# Minibinder design against a ketosteroid isomerase-related protein

The target is a ketosteroid isomerase-related protein from Actinomycetes.

Target sequence: MSEALRRHVDAFNARDLDALLAGFTEDAVWVTGTTTVRGIEELADLFSDAMTQLLPTLTIGDVLTDGDRIAAQLTETLTHDGEERTFAIAGFYRLRDGRITSAKIYREGSAELA

Starting binder: MKNLSKKEKKFLKIIEKILKIAPKLKISGKILRKIKKKFKKILKKLGQFGLFRHVIFYFHKYFPFF

Co-folded model of the target and the binder:
Amino acid sequence: MSEALRRHVDAFNARDLDALLAGFTEDAVWVTGTTTVRGIEELADLFSDAMTQLLPTLTIGDVLTDGDRIAAQLTETLTHDGEERTFAIAGFYRLRDGRITSAKIYREGSAELA
Amino acid sequence: MKNLSKKEKKFLKIIEKILKIAPKLKISGKILRKIKKKFKKILKKLGQFGLFRHVIFYFHKYFPFF
């Protein structure tokens, strides 16, 4: 398992934004759906509201690594309005100097309110 | 979990409908940040900031960030 991915998930689950951001290069690019997020300031905005308002937990499933490339299955779980929501995630990450320099994120399905 | 009034539930359903359609418009991450900041400011001004977590949930649900 990649140490960089484990540190990312641990920081996320600990709600430690500074530790989470330290796992990225300064010019990191995060792509999810039709949205591109570039650099530390935008990454902070992306993660901070979710981590403080939704308290989601990431669990690492299967991981494949080849040098600085990582492909991983993740599960995100959160409780909203008294109901547990689960999201299946596939992430493709690239590292530079042990830090995430790019990520392409796919999320399968969407939680429904009822 | 907070108990929400009927008016608050109706308000949140309207916001959800808007955010459910928004990904089809191919809105940039920069524009999404501005929209989120606007919702935050409006909710604070109205004394309804307790609803912000529900708005963030709809952003999270319809814009797959992670």

All structures and binding outcomes here are computed by a model, not measured.

## Binder helix 3 and the loops

Candidate 1 introduces F52W, F57Y and F65P and scores far above the starting design, which has no reliable placement on the target. In helix 3, W52 hydrogen-bonds to target Q53, while Y57 rests against target L78, H80, R85 and F87 and hydrogen-bonds to that arginine. In the C-terminal loop, P65 meets target L46 and makes a backbone hydrogen bond to target W30. The new rings offer polar groups that phenylalanine lacks, and proline may stiffen the loop, but their contributions cannot be separated. This becomes the template, the design on which further replacements are made.

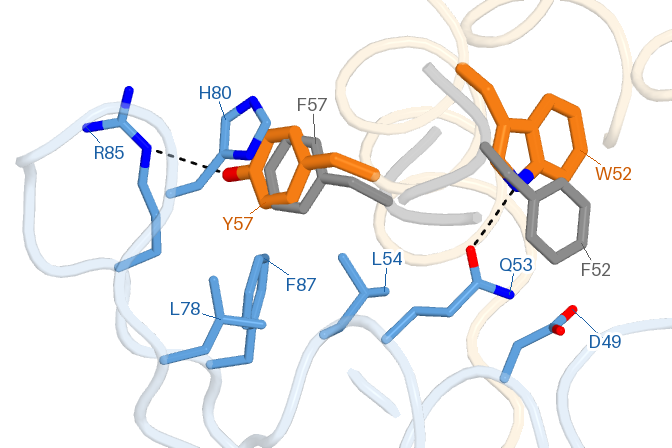
F57Y and F52W near target Q53, L78, H80 and R85, with old side chains gray, new ones orange and target residues blue. Here and below, any dashes link polar atoms that lie close in one sampled model; the description keeps to bonds found in a majority of the models.

Candidate 2 tries I27H, K61W and F66V, and predicted binding is far weaker. The binder no longer has a dependable pose. I27 and K61 only graze the target, whereas F66 nestles among target F12, F47, A50, P56, L58 and E76, its backbone bonded to target R107. Valine may fit this largely hydrophobic pocket poorly, though the other replacements could also matter. The template stays.

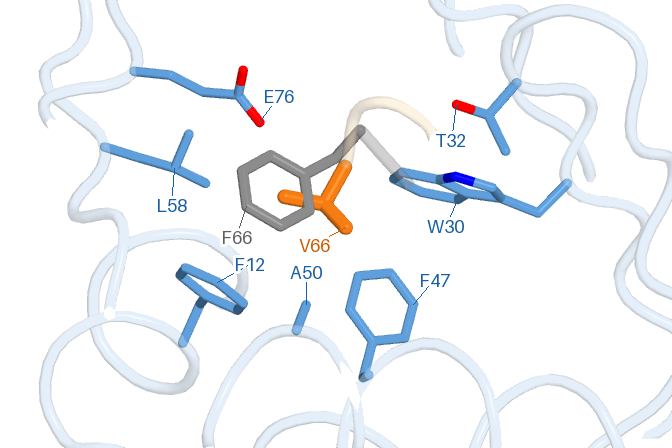
F66V among target F12, F47, L58 and E76.

Candidate 3, with K26T and K61H, scores far below the template and is dropped. K26 lies against target T34 and K61 brushes target F87, but the variant cannot be placed with confidence. Both replacements remove positive charge facing an acidic target, which may matter; the sparse contacts do not explain so large a loss.

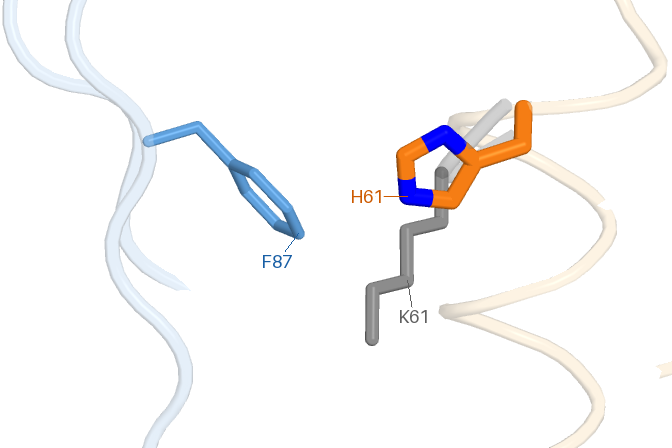
K61H beside target F87, with the variant laid onto the earlier design's pose.

Candidate 4 pairs K26R with F66Y and scores about level with the template. R26 keeps the contact with target T34. Y66 still meets target F47 and L58, but also reaches target W30, L74, I89 and I105 and hydrogen-bonds to target H8 and Y93. The pocket apparently accepts a polar group, without a net gain here. Neither replacement is kept.

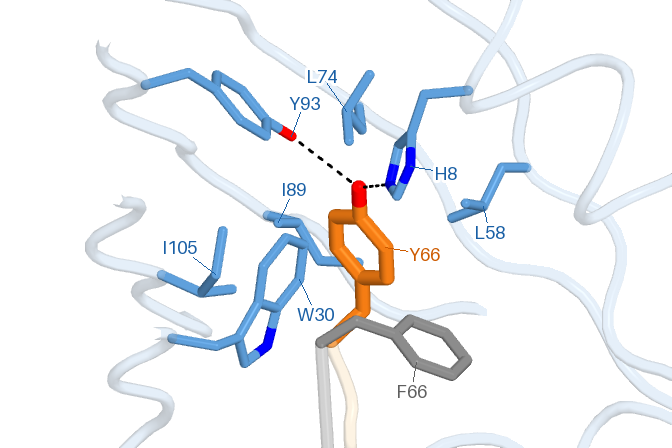
F66Y with target H8, W30, L74 and Y93.

Candidate 5 combines I56W and F66L and is far inferior by the score. No trustworthy pose remains. Tryptophan may be too bulky where I56 meets target D49, or leucine may substitute poorly for the ring in the pocket. The template is unchanged.

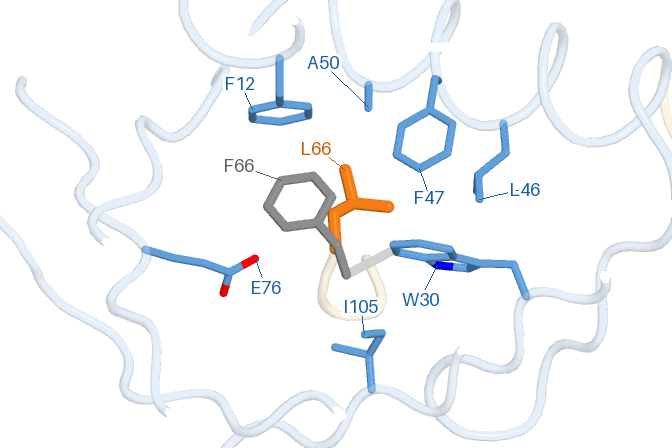
F66L near target F12, F47, A50 and E76.

## Binder helices 2 and 3 and the target pocket

Candidate 6 makes G29F and F66N, and predicted binding is stronger. G29 in helix 2 hardly reaches target T35, whereas F29 covers target T35, V37, E42, D45 and L46. N66 gives up most of the ring's packing but retains target L58 and the backbone bond to target R107. Elsewhere, binder K36 gains a hydrogen bond to the target D45 backbone, and binder I56 and Y57 meet target L54, although Y57 and K26 lose other packing. The newly covered patch plausibly helps, but neither replacement is tested alone. Both enter the template.

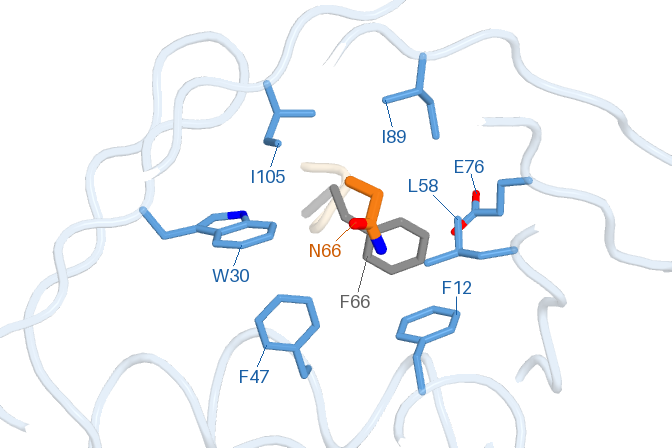
F66N surrounded by target F12, W30, F47 and L58.

Candidate 7 carries M1V, R33Y and N66L and scores far below the new template. V1 largely loses the contact with target D81. Y33 hydrogen-bonds to target D45 but cannot form arginine's salt bridges with target E42 and D45. L66 adds packing against target F12, F47 and E76 while losing the backbone bond to target R107. Lost polar interactions may outweigh the added packing, and nothing is carried forward.

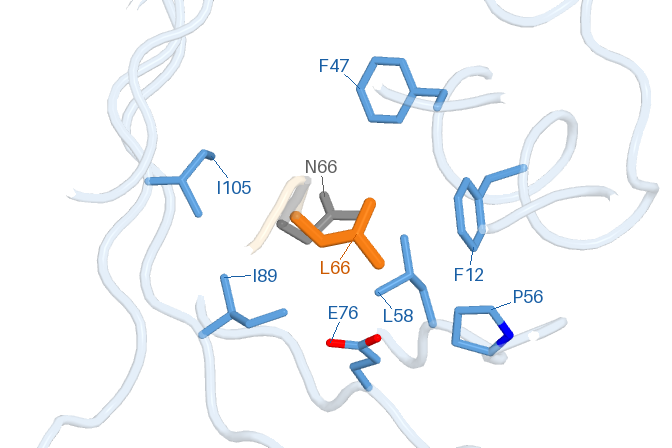
N66L with target F12, F47, L58 and E76.

Candidate 8, with R53K, I56V and H60F, leaves predicted binding about the same. K53 loses arginine's hydrogen bond to the target Q53 backbone, while V56 preserves contacts with target D49, Q53 and L54. F60 covers target L54, E76, L78 and F87 as histidine does, without the hydrogen bond to E76. On this face of helix 3, coverage may matter more than these particular bonds. The template is retained.

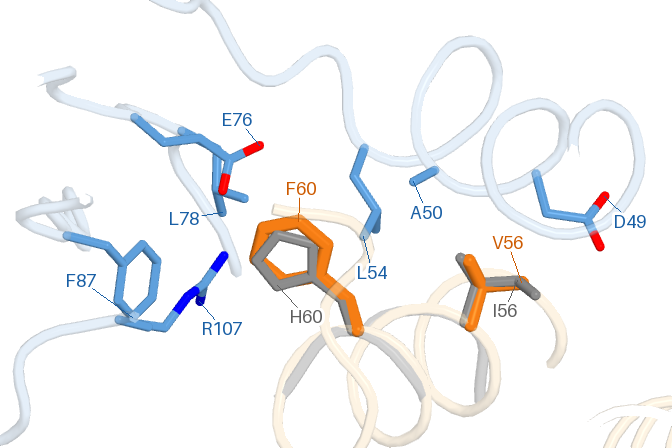
H60F and I56V near target D49, L54, E76 and F87.

Candidate 9 joins I56V to N66L; it is far inferior by the score and is set aside. V56 again keeps its neighbors. L66 touches target F47 and L58 but lacks the backbone bond to target R107, and binder Y57 and H60 lose contact with target L54 and L78, respectively. Since I56V is tolerated in candidate 8, leucine at 66 is the likelier cause.

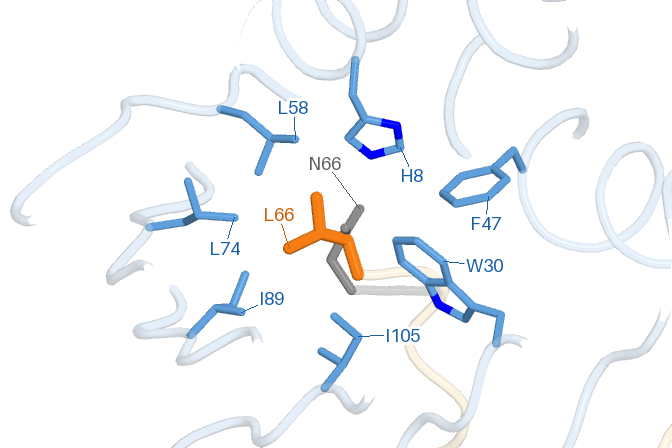
N66L among target W30, F47, L58 and I105.

Candidate 10 brings Y57H and N66G, and predicted binding is far weaker. H57 keeps only target H80, losing tyrosine's packing against target L54 and L78 and its hydrogen bond to target R85. G66 makes only glancing contacts and no bond to target R107. Either loss could be responsible, and neither replacement is adopted.

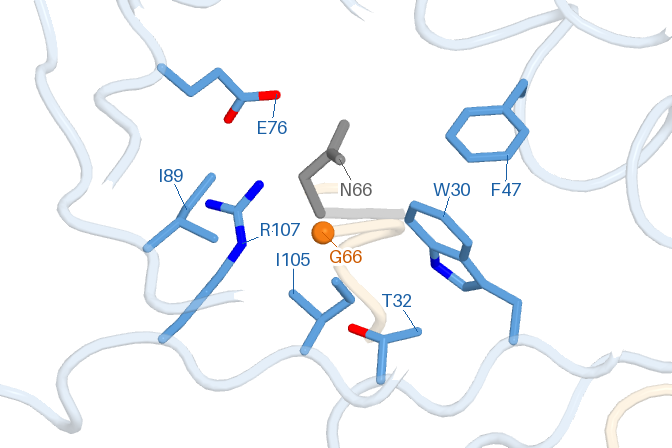
N66G near target T32, I89, I105 and R107.

Candidate 11, with M1R, R33E and R53L, scores below the template. E33 gives up the salt bridges to target E42 and D45 and puts a negative charge near target D49. R1 scarcely reaches target D81, and L53 loses the bond to the target Q53 backbone. Charge repulsion is a plausible contributor, and new contacts from binder P23 and H54 do not make up the difference. The template stands.

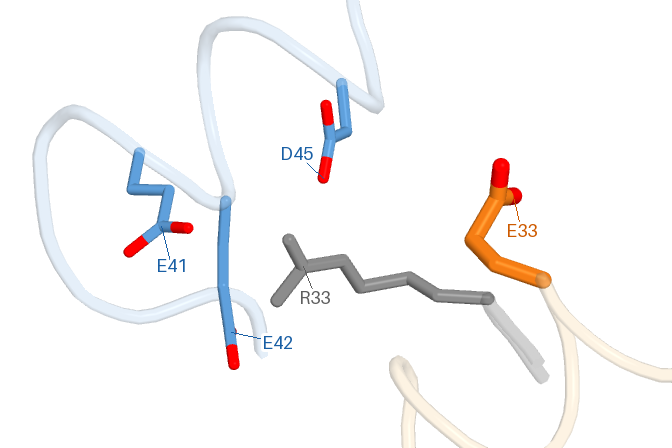
R33E beside target E41, E42 and D45.

## Binder position 29 and the loop contacts

Candidate 12 introduces P23Q and F29W and is superior by the score. P23 only skims target T34, and Q23 has no lasting contact. W29 covers the same patch as phenylalanine and adds a hydrogen bond to the target E42 backbone, something an indole NH can donate. Binder P65 also gains target A50. The contacts point to tryptophan, although an indirect effect of removing proline from helix 1 is possible. Both replacements join the template.

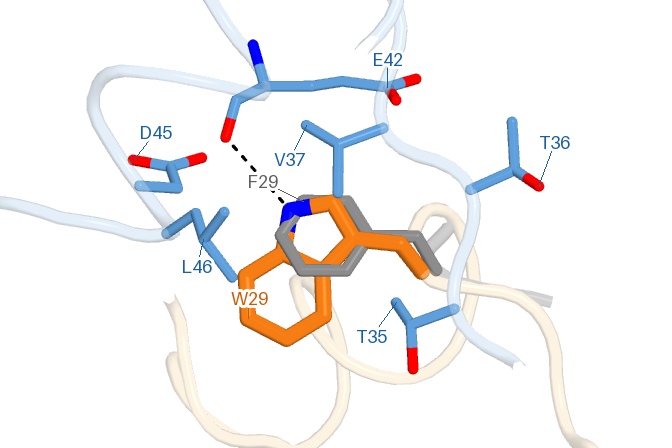
F29W with target T35, V37, E42, D45 and L46.

Candidate 13 applies W29F, R53K and I56V, with no clear change in predicted binding. F29 and K53 lose their bonds to the backbones of target E42 and Q53, while V56 holds its contacts. Binder R33 regains a salt bridge with target E42, which may compensate. This casts doubt on crediting tryptophan alone for the preceding gain. The template keeps W29, R53 and I56.

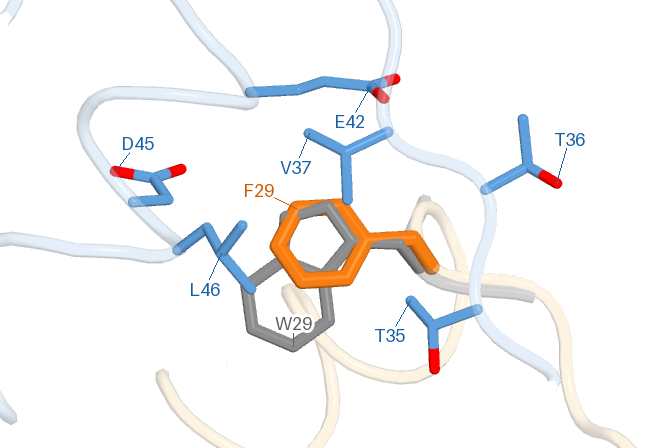
W29F against target T35, V37, E42 and L46.

Candidate 14 makes F63A and N66S and scores far below the template. Position 63 only brushes target T35 and L46 with either residue. S66 exchanges target L58 for F12, and the backbone bond to target R107 for other hydrogen bonds to target E76 and R107. Binder H60 also gains bonds to target R107. Extra hydrogen bonds thus guarantee nothing: the original backbone bond may matter more, or F63 may support the loop's shape. Both replacements are discarded.

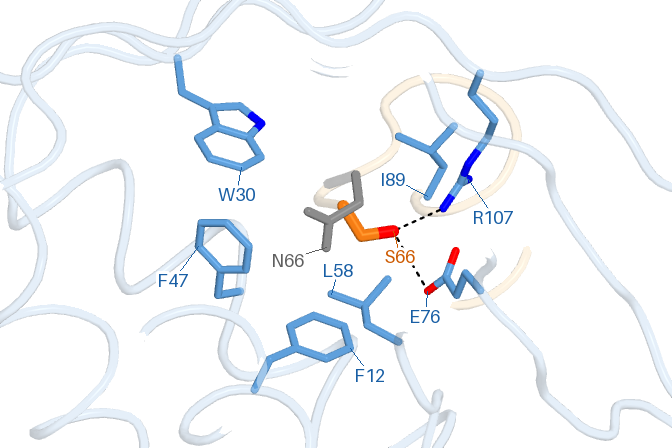
N66S near target F12, L58, E76 and R107.

Candidate 15, pairing K26R with W29F, scores on a par with the template. Arginine lies against target T34 just as lysine does. F29 keeps its packing without the hydrogen bond, and the salt bridge from binder R33 to target E42 again returns. These conservative exchanges seem tolerated but are not retained.

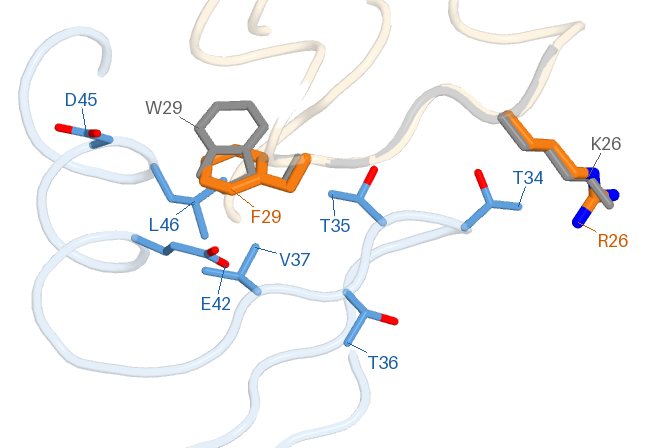
W29F and K26R with target T34, T35, V37 and E42.

Candidate 16 tries K2L and K26R, and predicted binding is essentially unchanged. L2 loses only a faint contact with target D81, and R26 preserves the one with target T34. Position 2 appears peripheral, and the template stays.

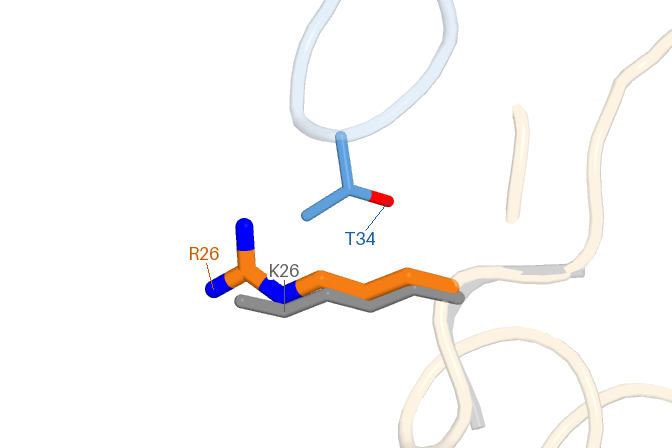
K26R beside target T34.

Candidate 17 combines W29F and I56V and is comparable to the template by the score, so it is not adopted. Both positions keep their packing. The bond to the target E42 backbone disappears, as does the contact of binder P65 with target A50. Meanwhile, binder R33 bridges to target E42 and binder R53 hydrogen-bonds to target H80, perhaps offsetting those losses.

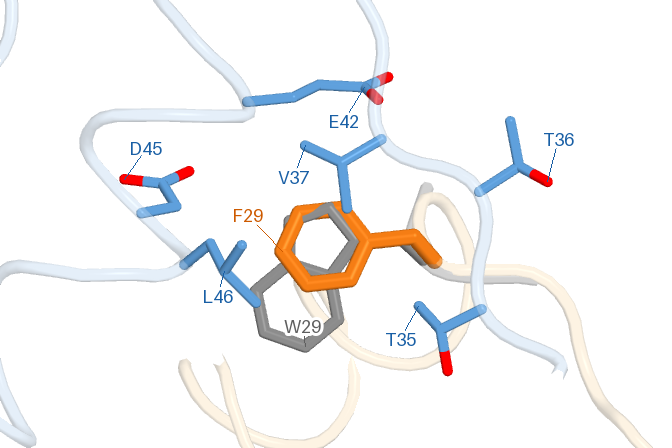
W29F near target V37, E42, D45 and L46.

## The whole interface

The best design is candidate 12, which carries P23Q, G29W, F52W, F57Y, F65P and F66N relative to the start. It scores far above the starting binder and has a confidently modelled interface.

Final binder: MKNLSKKEKKFLKIIEKILKIAQKLKISWKILRKIKKKFKKILKKLGQFGLWRHVIYYFHKYFPPN

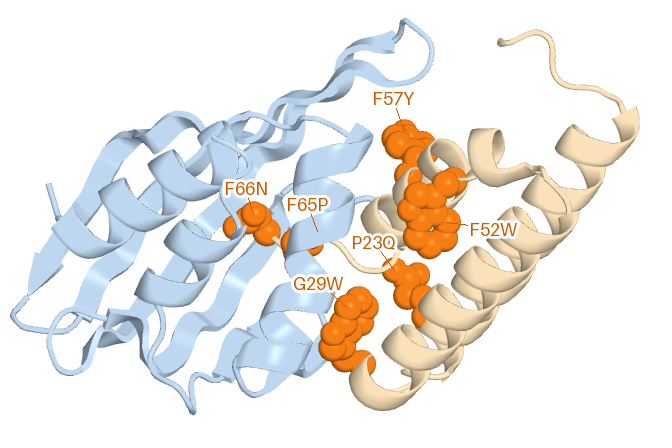
The final complex, with the target pale blue, the binder pale orange and side chains that differ from the start as orange spheres.

On binder helix 2, the predictions favor tryptophan or phenylalanine at 29, covering the patch around target V37 and L46. They also favor positive side chains alongside it: K30, R33 and K36 pair with target E42, D45 and D49. On helix 3, the favored designs have W52 against target Q53, isoleucine or valine at 56, tyrosine at 57, and histidine or phenylalanine at 60, the last two positions covering target L54 and L78.

In the binder's C-terminal loop, the backbones of P64, P65 and N66 bond to target T32, W30 and R107. Asparagine at 66 accompanies the strongest predicted binding, while phenylalanine and tyrosine are comparable to each other in an earlier template.

The predictions disfavor designs with leucine, valine, glycine or serine at 66, with tyrosine or glutamate at 33, or with K61 replaced by tryptophan or histidine. Every candidate changes several positions, so these preferences are inferred from combinations.